# Side-chain swaps in a minibinder against adenosylcobinamide kinase

The target was a bacterial adenosylcobinamide kinase.

Target sequence: MELKDFFILDPRFDLQFRLTLITGPVRSGKTRLALDMARSFPPPRLYLATAQALDEEMAVRIQKHRAERGEDFLTVEEPLKISAHLRETGKAVTVVVVDCLTLWLSNLLGQGEEKGQEIGDKFQELTETLKGMNTPAILIGNEVGWGIVPENPLARTFRDLSGRLQQEIALMADQVILMVAGIPWPVKGGRG

Starting minibinder: GDDDELSEEEEEALIREMEIYYLAALAVAVREPNLELIKLIHAFFLYIESGDPEDLAMFQRLRRKLYEENEEFREAYEALQ

Here is the predicted structure of the unmutated complex.
């Protein structure tokens, strides 16, 4: 029995992807789905975390999250240079999970306004890296900030940049999954 | 059941409030990066991923400290309300 036969019982997604984008609301099960999908590949597997341990308390919280993933994944904390890591490490692993694009964008913006042109360059670098990758990749996005009053210039800038990045990734992806109430819905690709 | 449904609605409201603090922190960090602002941003996303009360508690301590000690953060938060 092949792995794809094992997933015939769930017609909502496809494991023969090159690039999957998972998006949806908070606590909708995006990370769990991403990890479950990645576990269908043999080790070694890369989990690329855009969160960084910034003090002892945060390190404890991040270590707990890492422990819950177990030894199934090689975890790398990279808040900024995710494309370089994908190029360097992606060839050595069978699958990569990037968690998450939204925090990555926040990290880029938090470097200051004079970095605005560099953010566009970083988006282009990521899309070119993903186009050149043979290793399956799962990218996690979030719907953060959608309820914020649009009058604030940063809120508008964040939504515009986040929306543009996710649109570009979704166009490249052969599978896009929207999490709805804990249920994965393939809105692009997949079997349904 | 009932507890799960009420918890989801309450959590949605909580997350909308947390998003205001998160965007306030980002607005200030864009102009004047500060370790406490970056920690709040990270704590937000840790809770978003986990739903763990300990991650929420970390976020709440950070946003209270920032609101009390950082005038720019306080002003940004109030402008986003």
């Amino acid at each position: 029995m092949e792995l794809k036969d094992f997933f015939i019982l769930d017609p909502r997604f496809d494991l023969q992807f090159r690039l999957t984008l998972i998006t949806g609301p908070v606590r909708s099960g995006k990370t769990r789905l991403a990890l479950d999908m990645a576990r269908s590949f043999p080790p070694p597997r890369l989990y690329l975390a855009t969160a960084q341990a910034l003090d002892e308390e945060m390190a404890v919280r991040i270590q707990k999250h890492r422990a819950e993933r177990g030894e199934d994944f090689l975890t790398v904390e990279e808040p900024l240079k995710i494309s370089a890591h994908l190029r360097e490490t992606g060839k050595a692993v069978t699958v990569v999970v990037v968690d998450c694009l939204t925090l990555w964008l926040s990290n880029l913006l938090g470097q200051g306004e004079e970095k605005g042109q560099e953010i566009g360059d970083k988006f282009q670098e990521l899309t070119e890296t993903l186009k050149g990758m043979n290793t399956p990749a799962i990218l996690i996005g979030n719907e953060v900030g959608w309820g914020i009053v649009p009058e604030n210039p940063l809120a508008r800038t964040f939504r515009d940049l986040s929306g543009r990045l996710q649109q570009e990734i979704a166009l490249m992806a052969d599978q896009v999954i929207l999490m709805v109430a804990g249920i994965p819905w393939p809105v692009k690709g997949g079997r349904g | 059941g009932d507890d799960d449904e009420l918890s989801e609605e309450e959590e949605e409201a909580l997350i909308r409030e947390m998003e205001i603090y998160y965007l306030a922190a980002l607005a200030v960090a864009v102009r004047e990066p500060n370790l406490e602002l970056i920690k709040l941003i990270h704590a937000f996303f840790l809770y978003i991923e986990s739903g763990d009360p300990e991650d929420l508690a970390m976020f709440q301590r950070l946003r209270r400290k920032l609101y009390e000690e950082n005038e720019e953060f306080r002003e940004a938060y109030e402008a986003l309300q």

Every structure and binding outcome here was predicted by computation, and none was measured.

## Binder helices 1 and 2

Round 1 made four swaps in the binder, Tyr22Thr, Leu35Val, Ile38Tyr and Ile41Thr, and the modelled interface deteriorated relative to the starting design, the initial reference. In helix 1, Tyr22 had hydrogen-bonded to target Ser106 and rested against target Val144 and Phe158, whereas threonine made no lasting contact. In helix 2, Val35 lost target Leu54 and Thr41 remained peripheral. Tyr38 gained hydrogen bonds to target Asn107, apparently too little to compensate.

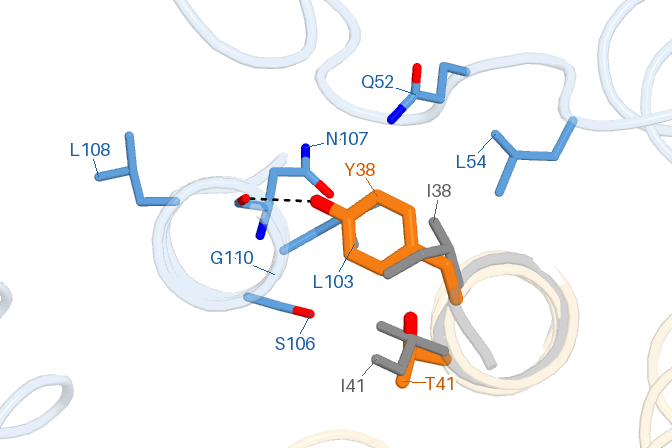
Ile38Tyr and Ile41Thr near target Leu54, Ser106, Asn107 and Gly110, with old side chains in gray, new ones in orange and target residues in blue. Here and below, any dashes link polar atoms that lie close in one sampled model; the text counts only contacts that most of the models share.

## The target's 54–65 stretch and the binder's first helix

With Leu35Phe and Asp55Ala in round 2, the modelled interface deteriorated sharply. Phe35 kept the contact with target Leu54 and added target Asp55. The binder's own Asp55, in helix 3, had formed a salt bridge with target Arg61 and a hydrogen bond with target His65. Alanine can make neither, which probably contributed to the decline.

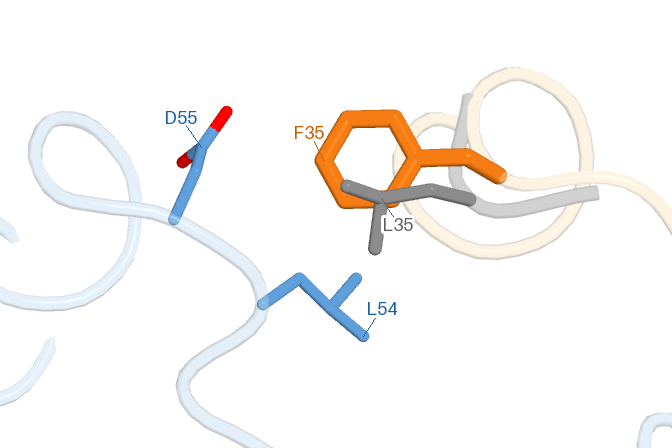
Leu35Phe beside target Leu54 and Asp55.

Round 3 combined Glu11Lys, Leu26Phe, Glu54Phe and Met58Glu, and the modelled interface became much worse. The swaps at binder positions 11 and 54 removed salt bridges to target Arg27 and Arg61, respectively. Binder Met58 had nestled among target Glu57, Met58 and Arg61, but glutamate put a negative charge near target Asp55 and Glu57, where repulsion would be expected. Phe26 retained most of leucine's partners, although it lost target Leu154.

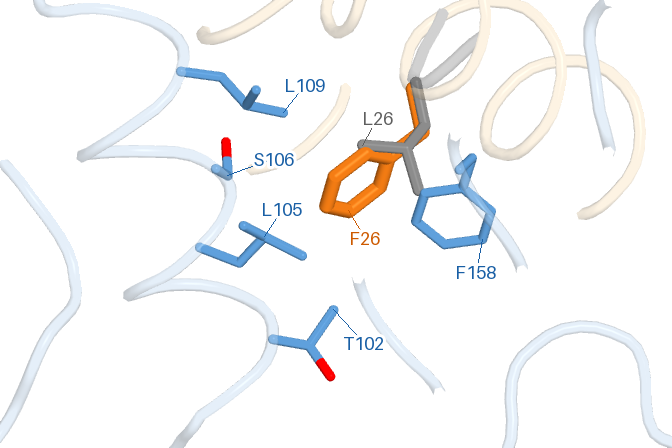
Leu26Phe among target Thr102, Leu105, Ser106, Leu109 and Phe158, with the old binder superimposed on the new pose.

Asp55Met and Arg61Lys, in round 4, brought a steep deterioration in the modelled interface. Met55 lay against target Arg61 but offered none of aspartate's polar bonds. Lys61 kept a positive charge yet lost the salt bridge to target Glu57, suggesting that arginine's reach or forked tip mattered.

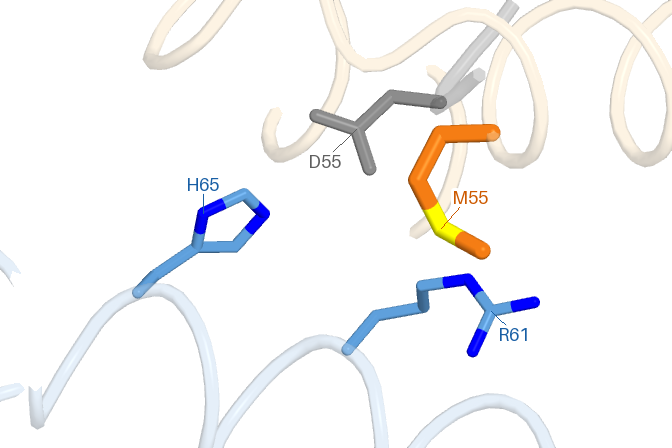
Asp55Met near target Arg61 and His65.

Round 5 introduced Glu19Pro and Lys39Tyr, and the modelled interface deteriorated greatly. Binder Glu19 had touched target Val144 and hydrogen-bonded to the backbone of target Gly145. Proline met target Ile148 instead and, lacking a backbone NH, may have distorted helix 1. Tyr39 exchanged a salt bridge with target Asp55 for hydrogen bonds to that residue and target Glu57.

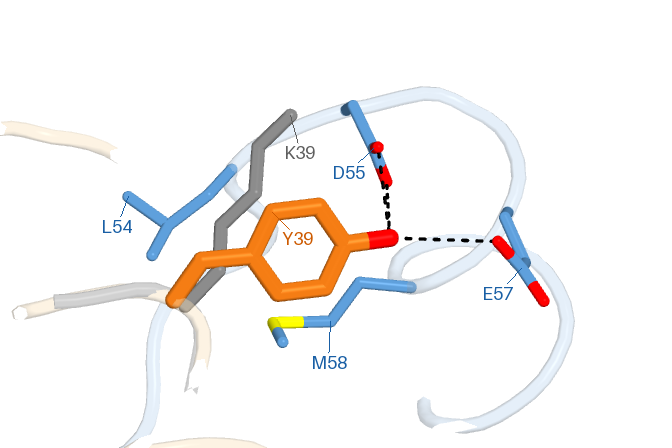
Lys39Tyr with target Leu54, Asp55, Glu57 and Met58.

## The binder's ends and the interface between them

In round 6, Glu5Pro and Ala79Glu improved the modelled interface, and this variant became the reference. Binder position 5, in the opening loop, had no persistent target contact before or after, and Glu79 in helix 4 only grazed target Asn152. Binder Arg16 gained a hydrogen bond to the backbone of target Gly147, but the swapped residues' own contacts did not explain the gain.

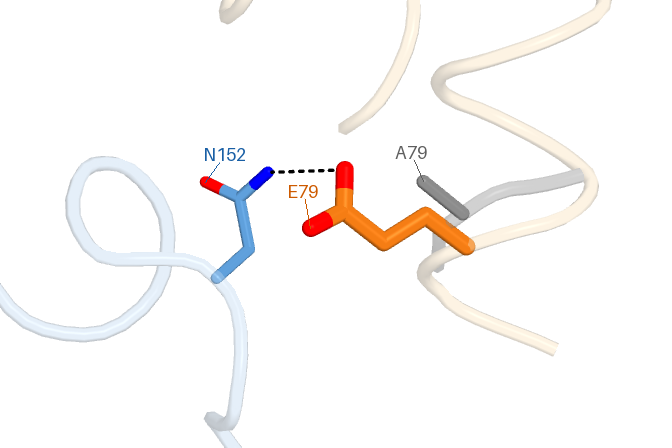
Ala79Glu near target Asn152.

Round 7 tested Leu26Val, Asp55Asn, Arg61Gln and Leu80Met, which left the modelled interface far poorer. Binder Leu26 had spanned target Ser106, Leu109, Leu154 and Phe158, while the shorter valine reached only Phe158. Asn55 kept a hydrogen bond to target Arg61, but the neutral amides at 55 and 61 gave up both salt bridges. Met80's additional contacts with target Pro150 and Ala155 did not appear to offset these losses.

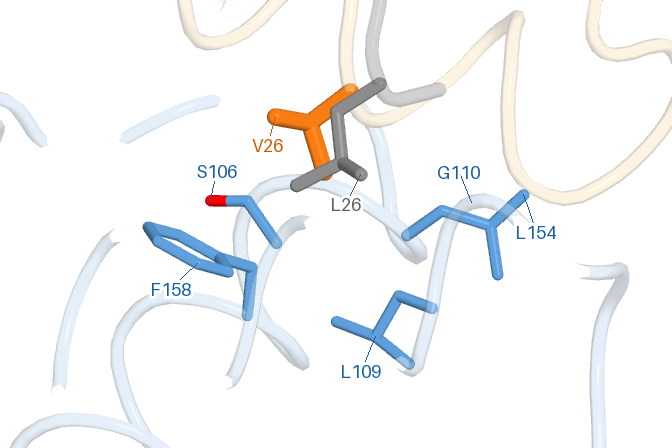
Leu26Val facing target Ser106, Leu109, Leu154 and Phe158.

After Pro33Gln, Leu46Pro, Asp52Thr and Leu80Tyr in round 8, the modelled interface deteriorated severely, and the binder could not be placed reliably. The new contacts were therefore unknown. In the reference, Pro33 had touched target Gln111 and Gly112, Asp52 had paired with target Arg61 and Lys64, and Leu80 had met target Asn152. Leu46 had sat against target Met58 and Ile62, and a proline at this point in helix 2 was one plausible source of disruption.

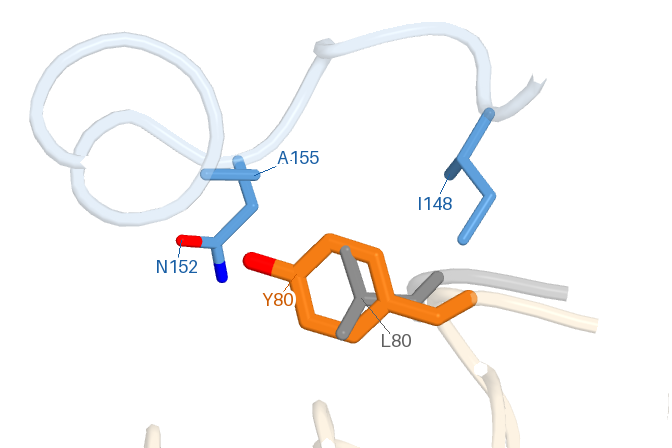
Leu80Tyr near target Ile148, Asn152 and Ala155, with the variant superimposed on the earlier design's pose.

## Around target Asp99, Ile148 and Glu57

Round 9 paired Glu49Lys with Met58Glu, and the modelled interface deteriorated heavily. Lys49 turned a like-charge encounter with target Asp99 into a salt bridge, ordinarily a favorable change. Binder Glu58, however, again replaced methionine's packing with a negative charge near target Glu57. Its recurrence made it the likelier cause, though neither swap was tested alone.

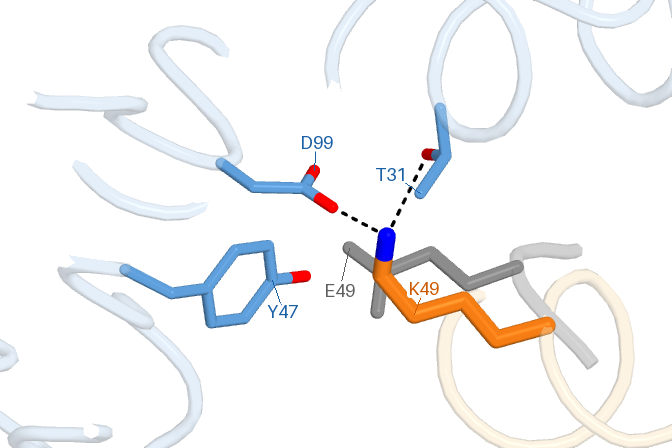
Glu49Lys near target Thr31, Tyr47 and Asp99.

The modelled interface also fell far below the reference with Leu23Ile and Tyr47Phe in round 10. Binder position 23 shifted its contact from target Phe158 to Ile148, while position 47 still only skimmed target Arg27. Binder Tyr22 lost its hold on target Ser106. Isoleucine branches closer to the backbone than leucine and may have changed how helix 1 was seated.

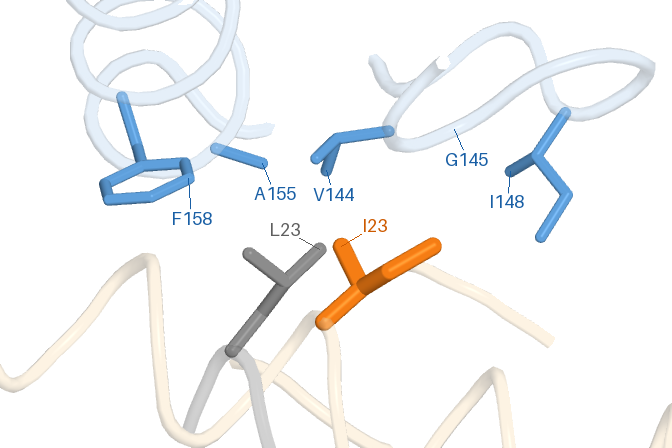
Leu23Ile among target Val144, Ile148 and Phe158.

Round 11, with Arg31Gln and Arg61Glu, produced a large deterioration in the modelled interface. Neither residue at binder position 31 engaged the target consistently. Reversing the charge at binder position 61 removed the salt bridge to target Glu57, as lysine and glutamine had done, strengthening the inference that this pair mattered.

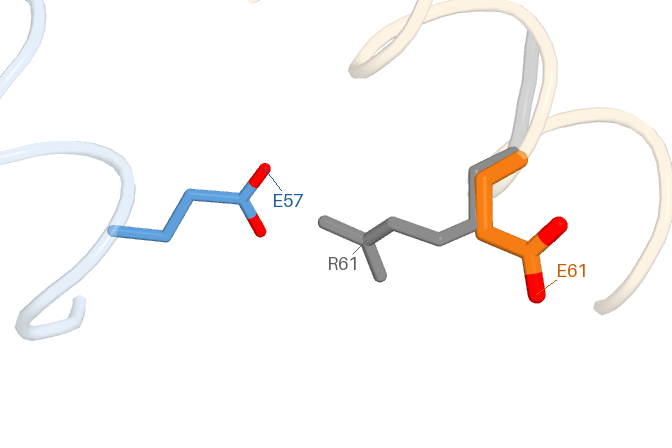
Arg61Glu and target Glu57.

## The target's Val26–Arg27 loop and the surface around Ser106

Ile48Thr and Glu54Tyr made up round 12, and the modelled interface deteriorated substantially. Thr48 kept isoleucine's contact with target Val26, and its backbone hydrogen-bonded to target Arg27. Tyr54 exchanged the salt bridge to target Arg61 for packing and a hydrogen bond to target Glu57. Binder Glu19 lost its contacts with target Val144 and Gly145, so the binder may have shifted. The local contacts gave no clear explanation.

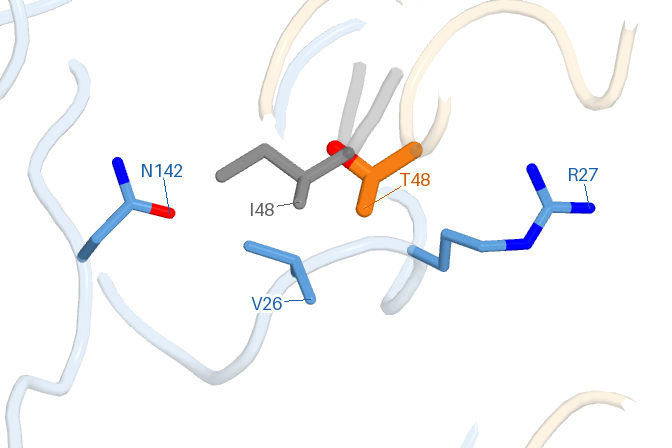
Ile48Thr beside target Val26, Arg27 and Asn142.

Round 13 brought Val30Met, Ile38Met, Leu46Ile and Glu49Asp, and the modelled interface improved, making this the new reference. At the end of helix 1, Met30 kept target Leu109, traded target Leu154 for Thr157 and formed a backbone-to-backbone hydrogen bond with target Glu113. Met38 made lighter contact with target Leu54 and Gly110, while Ile46 preserved the hydrophobic fit with target Met58 and Ile62. The shorter Asp49 hydrogen-bonded to target Thr31, though it stayed near target Asp99. The new polar bonds may have helped, but no swap could be credited individually.

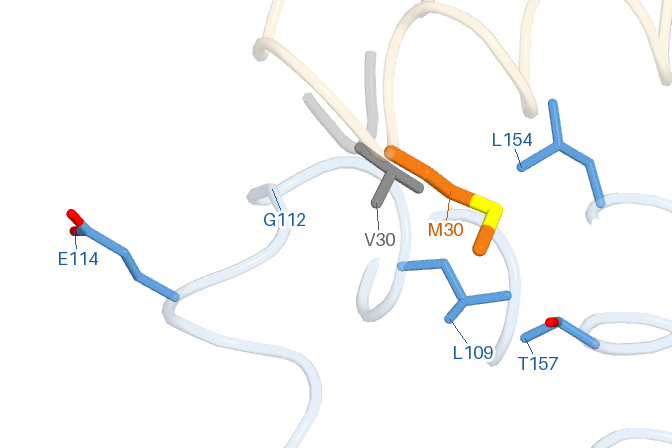
Val30Met near target Leu109, Leu154 and Thr157.

With Glu19Leu, Ile48Asp, Asp52Trp and Glu54Gln in round 14, the modelled interface was essentially unchanged, and the reference was retained. Leu19 maintained contact with target Val144. Asp48 gained a salt bridge to target Lys30 and hydrogen bonds to target Arg27 and Asn142. Trp52 and Gln54 gave up their salt bridges but lay against the target's Lys64 and His65, and its Arg61, respectively. Gains and losses may have cancelled.

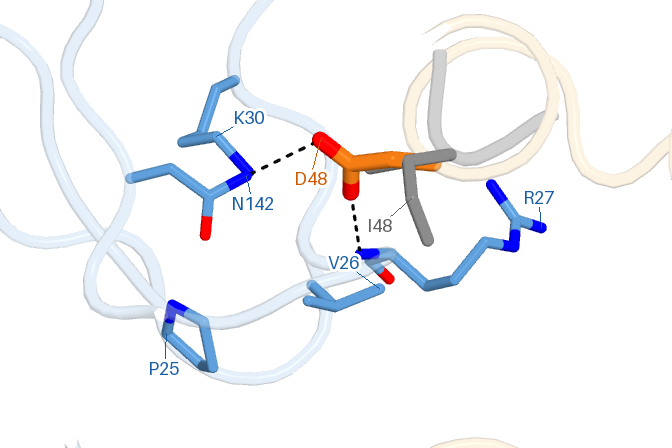
Ile48Asp among target Val26, Arg27, Lys30 and Asn142.

In round 15, Tyr22Arg, Ile41Val, Ile48Leu and Asp55Glu caused the modelled interface to deteriorate. Arg22 only brushed target Ser106, Val144 and Phe158, probably a poor substitute for tyrosine's ring and hydroxyl. Val41 stayed peripheral, and Leu48 lost target Arg27. Glu55 kept the hydrogen bond to target His65 but not the salt bridge to target Arg61, suggesting that length mattered as well as charge.

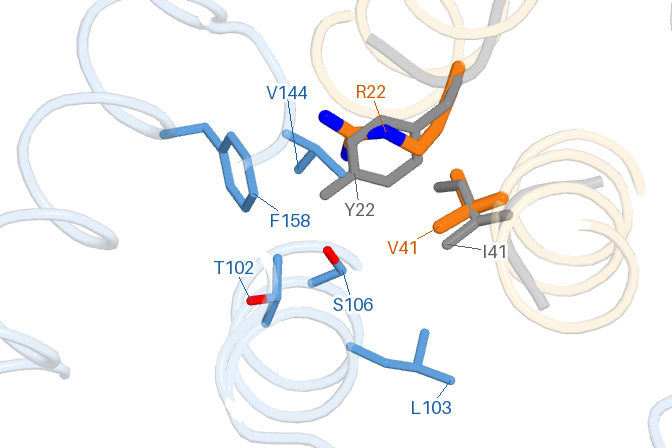
Tyr22Arg and Ile41Val near target Leu103, Ser106, Val144 and Phe158.

## The interface as a whole

The best design was that of round 13, carrying Glu5Pro, Val30Met, Ile38Met, Leu46Ile, Glu49Asp and Ala79Glu. Its modelled interface was predicted with confidence and was far better than the starting one.

Final minibinder: GDDDPLSEEEEEALIREMEIYYLAALAVAMREPNLELMKLIHAFFIYIDSGDPEDLAMFQRLRRKLYEENEEFREAYEELQ

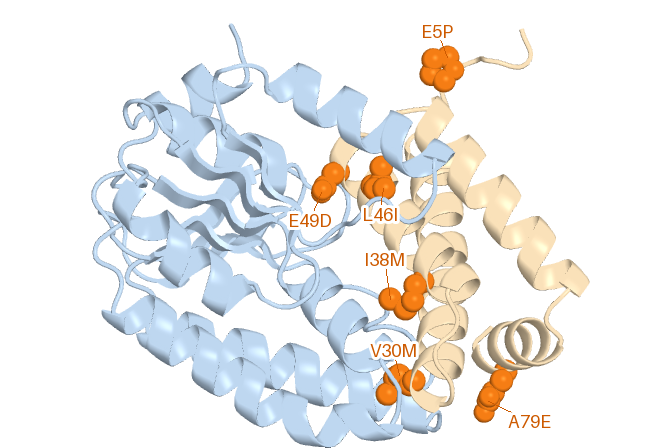
The final complex, with the target in pale blue, the binder in pale orange and side chains that differ from the start as orange spheres.

Because swaps came in groups, the preferences at individual positions remained inferences. In binder helix 1, the predictions favored Tyr22, Leu23 and Leu26 over the largely hydrophobic target surface around Ser106, Leu109, Val144 and Phe158, with methionine suited to position 30. In helix 2, they favored a branched hydrophobic residue at 46 against target Met58 and Ile62, Lys39 opposite target Asp55, and a short acid at 49 near target Thr31. Binder His42 and Phe45 made extensive contacts around target Leu103 but were never varied.

In binder helix 3, the predictions favored Asp55 facing target Arg61 and His65, an uncharged Met58, and Arg61 facing target Glu57. Binder positions 19, 48, 52 and 54 tolerated one combined change, so the salt bridges at 52 and 54 did not appear indispensable. The predictions argued against proline within helices 1 and 2, an aromatic ring at 54, an acid at 58, and even conservative replacements of binder Leu23, Leu26, Asp55 or Arg61.